Antibody mutations against a DUF6457 domain-containing protein from Microbacteriaceae

Target (residues written without a prefix): MTTDAPTPAELDEWVARLAPELGLDAADVPTGRVLDLARDVAHGVARPGAPVSAFVVGLAVGRGLDLDEALARVDALLAERRD

Starting Fv (heavy chain H: and light chain L:, each numbered sequentially): VH: QVQLVQSGAEVKKPGASVKVSCKASGFTFTSGGYHWVRQAPGQRLEWMGWIYPKFGNKIYDAKFQGRVTITRDTSASTAYMELSSLRSEDTAVYYCARDDDIFGNLEVWGQGTLVTVSS VL: DIVMTQSPDSLAVSLGERATINCKSSQSLLDIYYGINLLAWYQQKPGQPPKLLIYWASRRASGVPDRFSGSGSGTDFTLTISSLQAEDVAVYYCKQQLDLHTFGGGTKVEIK

The two are predicted to dock like this:
């Protein structure tokens, strides 16, 4: 972990401000899981794919796809690229 | 306490292979990428390649393509680097290092493994 | 391939004085998608593995004293030790991480 990157607490504080501005409950934002997704995509595809994938997953969840299912589908696609 | 612990020093003859292990503890093994970096005596650091254990995808530097194989055993929380067709020029300390962000900063390093290739 | 060139190869500096190390890349290290320079500095003391000092060209890693600072952008980067201490005797490496990873040749810093 680099020292000057935002800590989870600082990021949580940002999310606590951002979510209500967009009409959302901050408690519903899965920050840690989104960070894991970003890391997986950056390593499996490319760095700029990280924020784009997070947005695509967010769209799908917003339309009613279960988050666990969405992330499992992303994992499956990333595993296929390995081959 | 987060750490990477590497296997012990090796002495090899030219033409042999060596496999160095790097065991992770204190963090989730699959939540970062593992890099191999070597340093011949008195020489610069030289990046060899990388693996992301969660999916097993890997990239090698062109200089080592064809001779290096980087693998992992997720159940043992261990990454491996194997270098084949050893030459005296491969005498070096081999380090493993871990990233855990998307930019490739190498924050956690193993202690290094001396591999000596002599006839 | 991105070539990394450090200068000088070695540097002798009196205790308490400024040490300046330069690193030049053969192409820009600016990541256009994130707007950051993907250049890091590592310190290696005798018999030890390297230690991350500076990332994104200018951000100090955890536990790194304020006397260490990084600057520069694009192709030209500088590591500065504002007041050299005895424990700063080491070899310093820059590393690009825009396209794979490449270390510079290193700069050995010694007490004059």
């Amino acid at each position: 972990m680099t020292t000057d990157a935002p800590t989870p607490a600082e990021l949580d504080e940002w999310v606590a401000r951002l979510a209500p501005e967009l009409g959302l409950d901050a408690a519903d934002v899965p920050t840690g899981r989104v960070l894991d997704l970003a890391r997986d995509v950056a390593h499996g595809v490319a760095r700029p794919g990280a924020p784009v994938s997070a947005f695509v997953v967010g769209l799908a969840v917003g339309r009613g796809l279960d988050l666990d299912e969405a992330l499992a589908r992303v994992d499956a696609l990333l595993a296929e690229r390995r081959d | 306490q987060v750490q990477l612990v590497q296997s012990g020093a090796e002495v090899k003859k030219p033409g042999a292979s060596v496999k160095v292990s790097c065991k992770a503890s204190g963090f989730t093994f699959t939540s970062g990428g593992y890099h191999w970096v070597r340093q011949a005596p008195g020489q610069r650091l030289e990046w060899m390649g990388w693996i992301y254990p969660k999916f097993g995808n890997k990239i090698y530097d062109a200089k080592f393509q064809g001779r290096v194989t980087i693998t992992r055993d997720t159940s043992a929380s261990t990454a491996y680097m194997e270098l084949s067709s050893l030459r005296s020029e491969d005498t070096a300390v081999y380090y493993c290092a871990r990233d855990d962000d998307i930019f490739g900063n190498l924050e956690v390093w193993g202690q290094g493994t001396l591999v000596t290739v002599s006839s | 391939d991105i070539v990394m060139t450090q200068s000088p190869d070695s540097l002798a500096v009196s205790l308490g004085e400024r040490a300046t190390i330069n690193c030049k890349s053969s192409q820009s290290l600016l990541d256009i998608y994130y707007g950051i320079n993907l250049l890091a500095w590592y310190q290696q003391k005798p018999g030890q593995p390297p230690k991350l000092l500076i990332y994104w060209a200018s951000r100090r890693a955890s536990g790194v004293p304020d006397r260490f600072s990084g600057s520069g952008s694009g192709t030209d980067f500088t590591l500065t030790i504002s007041s050299l201490q005895a424990e700063d005797v080491a070899v310093y490496y820059c590393k690009q991480q825009l396209d794979l990873h490449t270390f510079g040749g290193g700069t050995k810093v010694e007490i004059k």

All structures and outcomes here are computed predictions, and none has been measured in an experiment.

1. The mutation L:R60K, in CDR-L2, leaves predicted binding unchanged. Neither the arginine nor the lysine makes a lasting contact with the target, and the positive charge is conserved, so the interface has little reason to respond. The starting design remains the parent sequence.

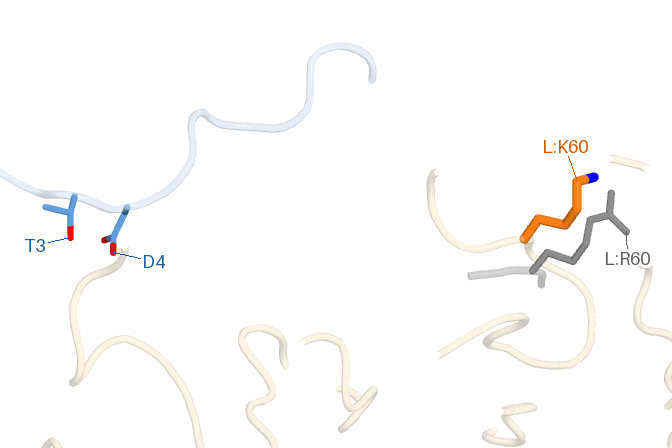
L:R60K with target residues T3 and D4, showing the old side chain in gray, the new one in orange and the target in blue. Dashes in these pictures mark polar contacts in a single prediction; the text goes by what most predictions agree on, which may be fewer bonds.

2. When H:F103Y is combined with L:R60K, predicted binding is reduced. In the parent sequence, H:F103 of CDR-H3 lays its ring against R47 and hydrogen-bonds to it through the backbone. The mutant gives no reliable model of the complex. Since L:R60K is neutral alone, the tyrosine is the likely cause, perhaps because its hydroxyl is poorly accommodated. The pair is not kept.

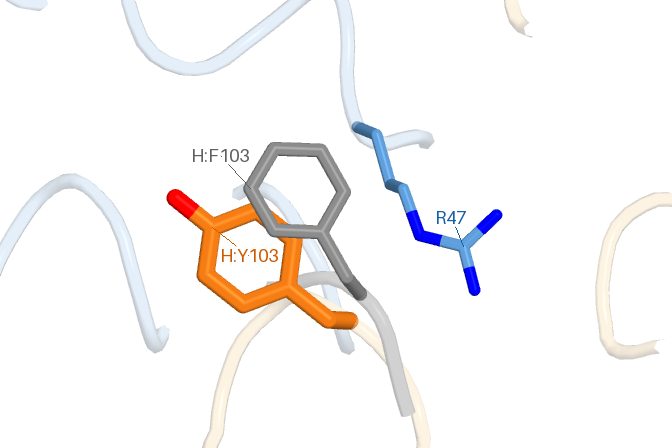
H:F103Y and target residue R47.

3. With H:Y52T, predicted binding is greatly reduced. This CDR-H2 tyrosine rests against R39, D40 and H43 on a target helix and forms a hydrogen bond with D40. Threonine also has a hydroxyl, but it lacks the ring and is probably too short to do either job. The mutant cannot be placed on the target with confidence, and the tyrosine stays.

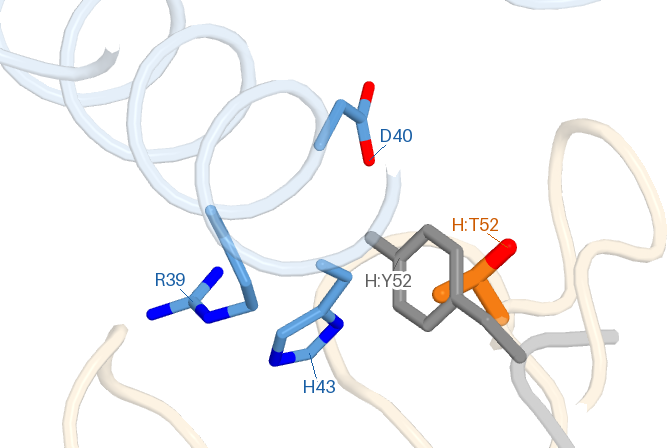
H:Y52T beside R39, D40 and H43 of the target.

4. H:S31K improves predicted binding. The serine, in CDR-H1, offers only a backbone hydrogen bond to R39. Lysine instead lies along D36 and R39 and forms salt bridges with D4 and D36, while the backbone of nearby H:T28 gains a hydrogen bond to D4. A long, positive side chain appears to reach acidic groups that serine leaves unused. This mutant becomes the parent sequence.

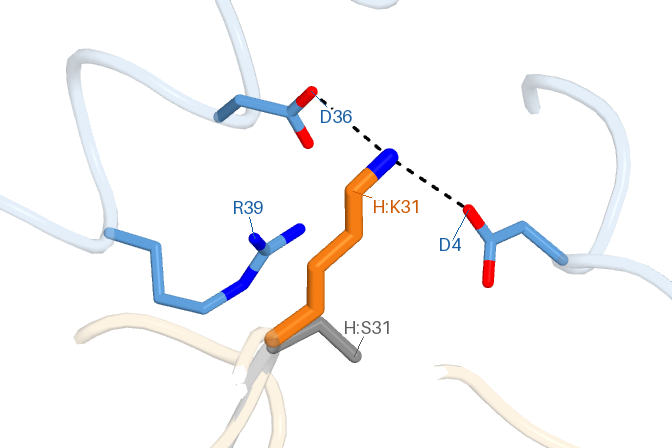
H:S31K with target residues D4, D36 and R39.

5. Predicted binding is reduced by H:D100P, in CDR-H3. The backbone hydrogen bond from this position to R39 survives, but H:I102 trades its contact with A38 for one with R39. Proline removes a negative charge and restricts the backbone, which may shift the loop, though these small contact changes do not clearly explain the loss. The parent sequence stands.

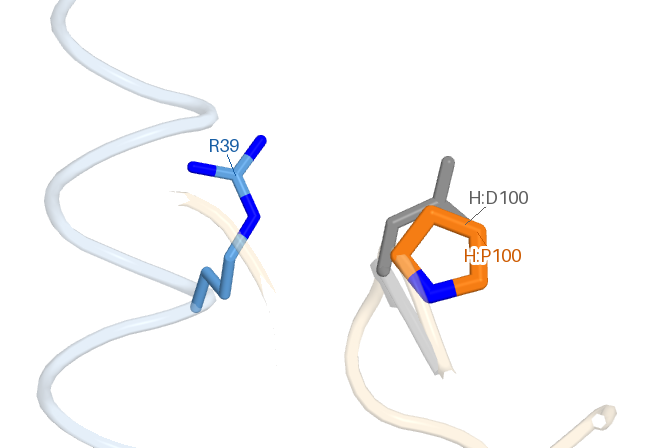
H:D100P and target residue R39.

6. The double mutant H:Y52F, H:I102P shows greatly reduced predicted binding and yields no trustworthy arrangement of the complex. Phenylalanine lacks the hydroxyl with which H:Y52 can bond to D40. In CDR-H3, H:I102 covers the small side chains of A38 and A42 and makes a backbone hydrogen bond to R47, and proline could disturb both. Either mutation might be responsible, and both are discarded.

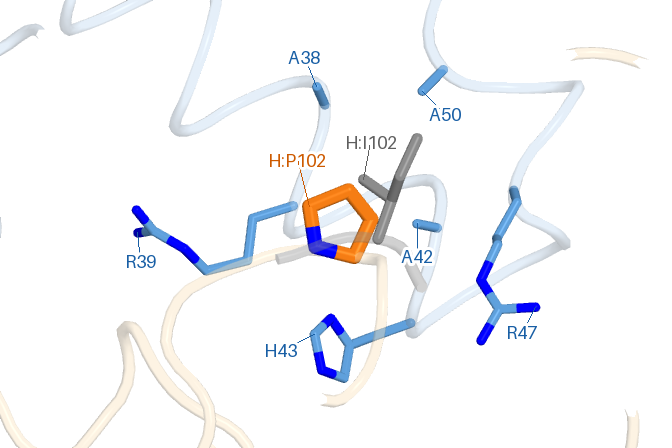
H:I102P among target residues A38, R39, A42, H43, R47 and A50.

7. Together, H:G33A and H:F103W improve predicted binding. The CDR-H1 glycine hardly reaches H43, whereas the methyl group of alanine sits against it. Tryptophan preserves both the ring contact and the backbone hydrogen bond with R47, and offers a broader aromatic face to the flat, charged end of the arginine. Both changes plausibly tighten the fit, but their contributions cannot be separated. Both enter the parent sequence.

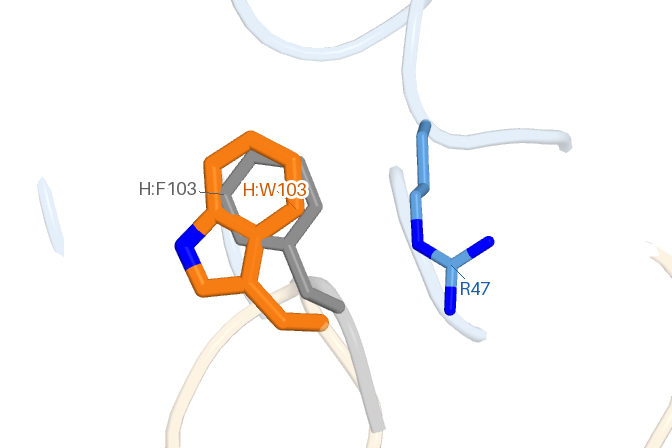
H:F103W next to R47 of the target.

8. For H:K31R with H:W50Y, predicted binding is reduced. In the current parent sequence, H:K31 contacts D36 and R39 and forms a salt bridge with D36. Arginine pairs with both D4 and D36, but also brings its positive charge close to that of R39. In CDR-H2, tyrosine still touches H43 as H:W50 does, with a smaller ring. Charge repulsion or poorer coverage of H43 could explain the result, and neither mutation is retained.

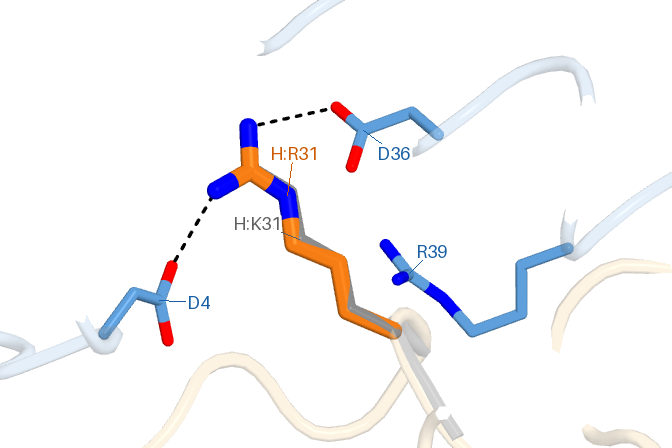
H:K31R with D4, D36 and R39 of the target.

9. The triple mutant H:G26A, H:F27L, H:N57D leaves predicted binding essentially unchanged. In CDR-H1, H:A26 gains backbone hydrogen bonding to T3, where glycine has no stable contact, and H:L27 only grazes the target's N-terminus, much as phenylalanine does. In CDR-H2, aspartate gives up the hydrogen bond from H:N57 to the H43 backbone and its close contact with R82. Gain and loss may cancel, or both may be minor. The parent sequence is kept.

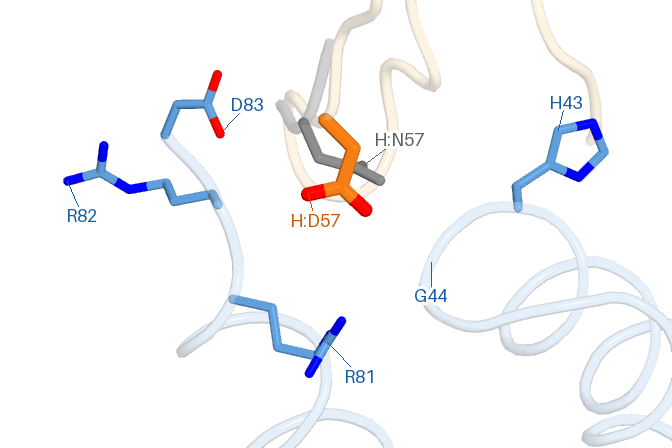
H:N57D near target residues H43, G44, R81, R82 and D83.

10. Pairing H:K31R with H:N57V reduces predicted binding. Arginine again forms salt bridges with D4 and D36 while crowding the like charge of R39. The valine side chain cannot hydrogen-bond to the H43 backbone, and the contact with R82 also goes. Both mutants carrying H:K31R fare worse, which suggests that lysine suits this mixed-charge patch better, although arginine is never tested alone. This pair is dropped.

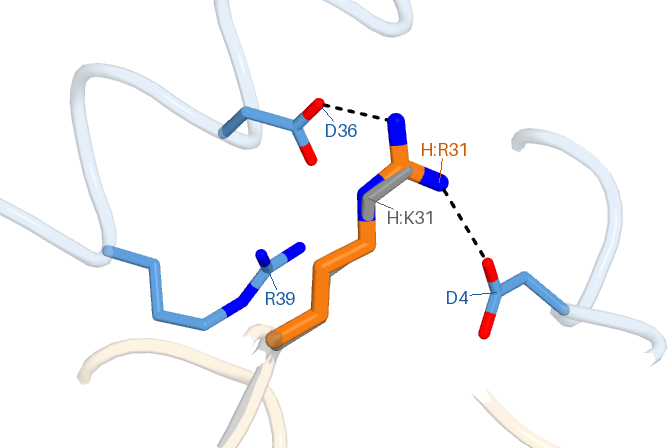
H:K31R and the target side chains D4, D36 and R39.

11. Predicted binding is greatly reduced when H:W50V accompanies L:L38Y. In the parent sequence, H:W50 lies against H43, and L:L38 of CDR-L1 lies against R47. Valine may leave a gap beside the histidine, while tyrosine may overfill the space beside the arginine. With no dependable model of the mutant complex, these remain conjectures, and neither mutation is adopted.

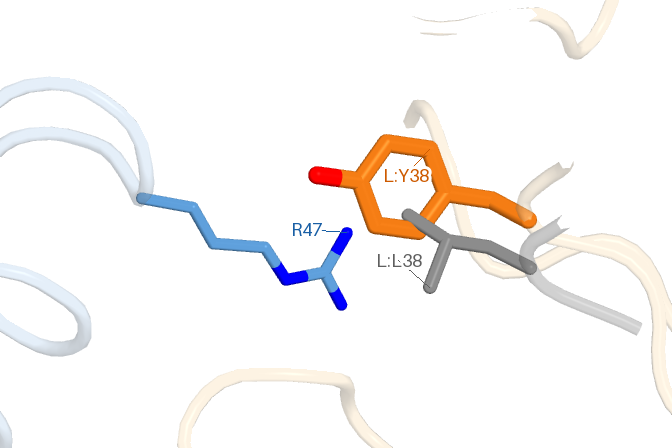
L:L38Y and target residue R47.

12. H:D100P, now made in a parent sequence containing H:A33 and H:W103, greatly reduces predicted binding. This time the backbone hydrogen bond to R39 disappears, leaving only a glancing contact. H:I102 also loses A38 and L:L38 loses R47, although H:Y52 gains a hydrogen bond to the D40 backbone. The spread of these changes suggests that proline alters how CDR-H3 and its neighbors sit on the helix. The aspartate is retained.

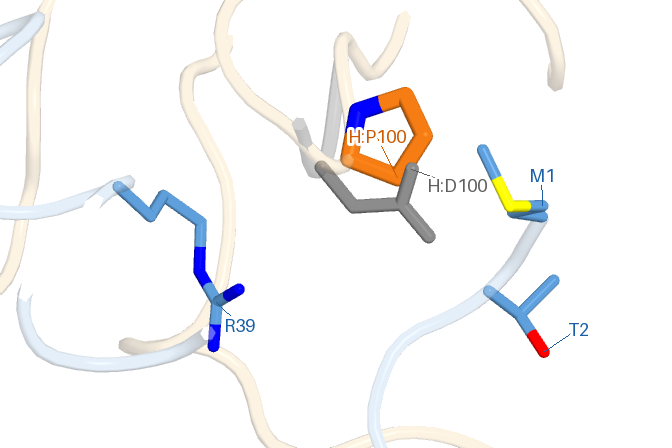
H:D100P with target residues M1, T2 and R39.

13. With H:K54R and H:D101E, predicted binding is greatly reduced, and the position of the Fv on the target becomes uncertain. H:K54, in CDR-H2, lies against D40 and forms salt bridges with D40 and D75, whereas H:D101, in CDR-H3, only brushes R39 and H43. Both mutations conserve charge, so altered size or geometry is the likelier problem, but we cannot tell at which position. The parent sequence does not change.

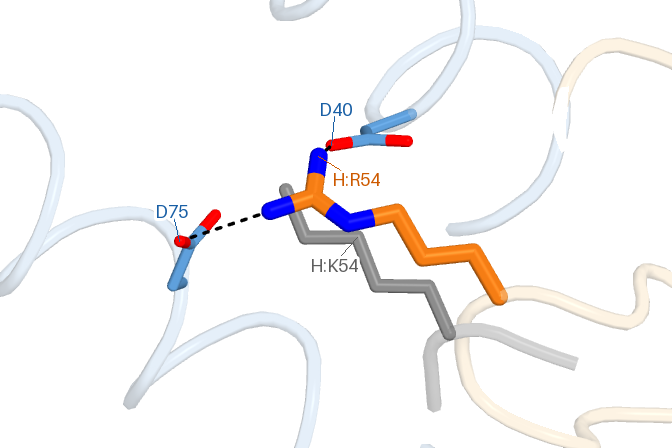
H:K54R beside D40 and D75 of the target.

14. The single mutation H:K54S greatly reduces predicted binding. Serine has neither the charge nor the length to link D40 and D75, and no convincing bound structure emerges. Here the loss can be assigned to one position, and it suggests that these aspartates need a positive partner between them. The lysine stays.

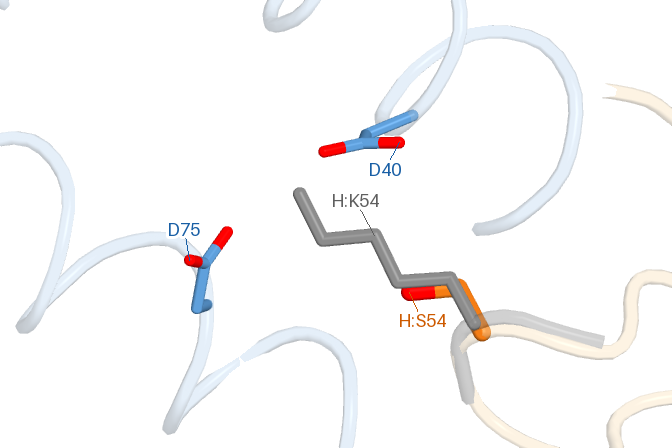
H:K54S with target residues D40 and D75.

15. The combination of H:D99E, H:D100P and L:I36K improves predicted binding. In CDR-H3, the longer glutamate keeps the hydrogen bond to H43, and proline keeps the backbone bond to R39. Position L:36, in CDR-L1, has no persistent target contact before or after. H:Y52 gains a hydrogen bond to the D40 backbone and the H:F55 backbone gains one to R82, while H:I102 loses A38. Proline alone is harmful in this same parent sequence, so the benefit depends on one or both of its companions. Perhaps the extra reach of glutamate accommodates a stiffer loop, but the contacts do not settle this. All three mutations are carried forward.

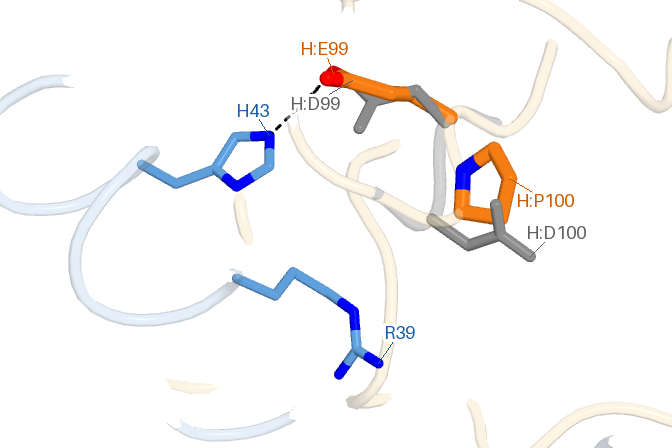
H:D100P and H:D99E with target residues R39 and H43.

16. For the double mutant H:A33S, H:F55G, predicted binding is greatly reduced. Serine still touches H43 and adds a hydrogen bond to it, but H:E99 loses its own. In CDR-H2, glycine keeps the backbone bond to R82 while giving up the ring contacts of H:F55 with D40, D75, L78 and A79. Elsewhere, H:I102 moves against R47 and L:L38 loses it. Uncovering the hydrophobic L78 and A79 is a plausible cost, though the serine may contribute too. Neither mutation is kept.

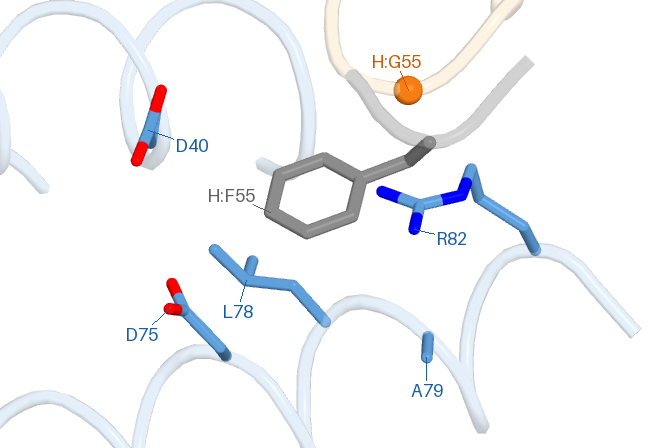
H:F55G with D40, D75, L78, A79 and R82 of the target.

17. L:D31N, in CDR-L1, reduces predicted binding. Aspartate and asparagine both lie at the very edge of contact with R47. The L:L98 backbone gains a hydrogen bond to R47, but the H:W103 ring loses that arginine and L:Y34 loses P48. As the two side chains are similar in size, the negative charge probably helps to attract and position R47 even without close contact. The parent sequence keeps its aspartate.

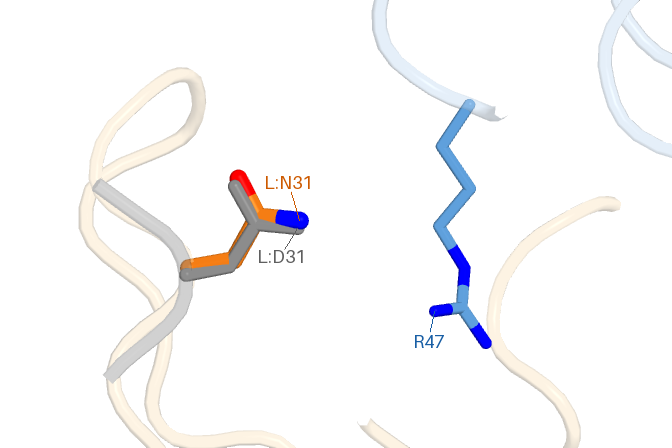
L:D31N and target residue R47.

The best design overall is mutant 15, which carries H:S31K, H:G33A, H:D99E, H:D100P, H:F103W and L:I36K. Its predicted binding is greatly improved over the starting design, and its interface is modelled with confidence.

Final sequence: VH: QVQLVQSGAEVKKPGASVKVSCKASGFTFTKGAYHWVRQAPGQRLEWMGWIYPKFGNKIYDAKFQGRVTITRDTSASTAYMELSSLRSEDTAVYYCAREPDIWGNLEVWGQGTLVTVSS VL: DIVMTQSPDSLAVSLGERATINCKSSQSLLDIYYGKNLLAWYQQKPGQPPKLLIYWASRRASGVPDRFSGSGSGTDFTLTISSLQAEDVAVYYCKQQLDLHTFGGGTKVEIK

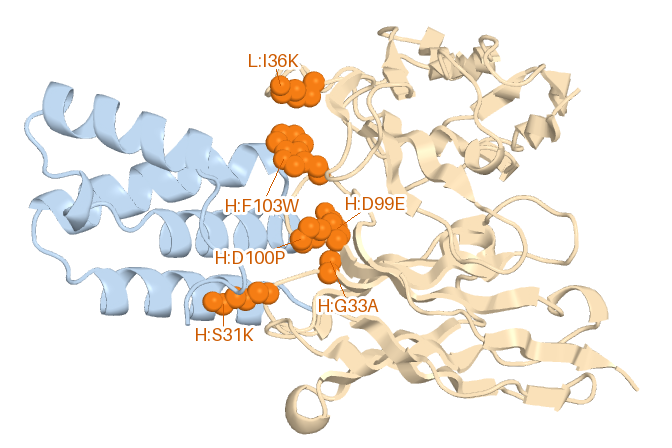
The whole final complex, with the target in pale blue, the binder in pale orange and the side chains that differ from the start as orange spheres.

For this target, the predictions favor a binder that follows the helical surface from D36 to R47 and extends to D75, L78 and A79. The acidic residues are best met by lysines, with H:K31 at D36 and H:K54 between D40 and D75. Aromatic side chains supply much of the close fit: H:Y52 across R39, D40 and H43, H:W50 against H43, and H:F55 over L78 and A79. H43 also takes a small neighbor at H:33 and a hydrogen bond from an acidic residue at H:99. Around R47, the models favor tryptophan at H:103, leucine at L:38 and a nearby negative charge at L:31, with H:I102 covering A42 and the tyrosines L:Y33 and L:Y34 covering P48 and P51 between them.

The predictions argue against short side chains at H:52 or H:54 and against neutralizing L:D31. Less directly, since the evidence comes from combined mutations, they disfavor arginine at H:31, tyrosine at H:103 and removal of the large rings at H:50 or H:55. Proline at H:100 is favored only in the company of H:E99 and L:K36, and should not be introduced on its own.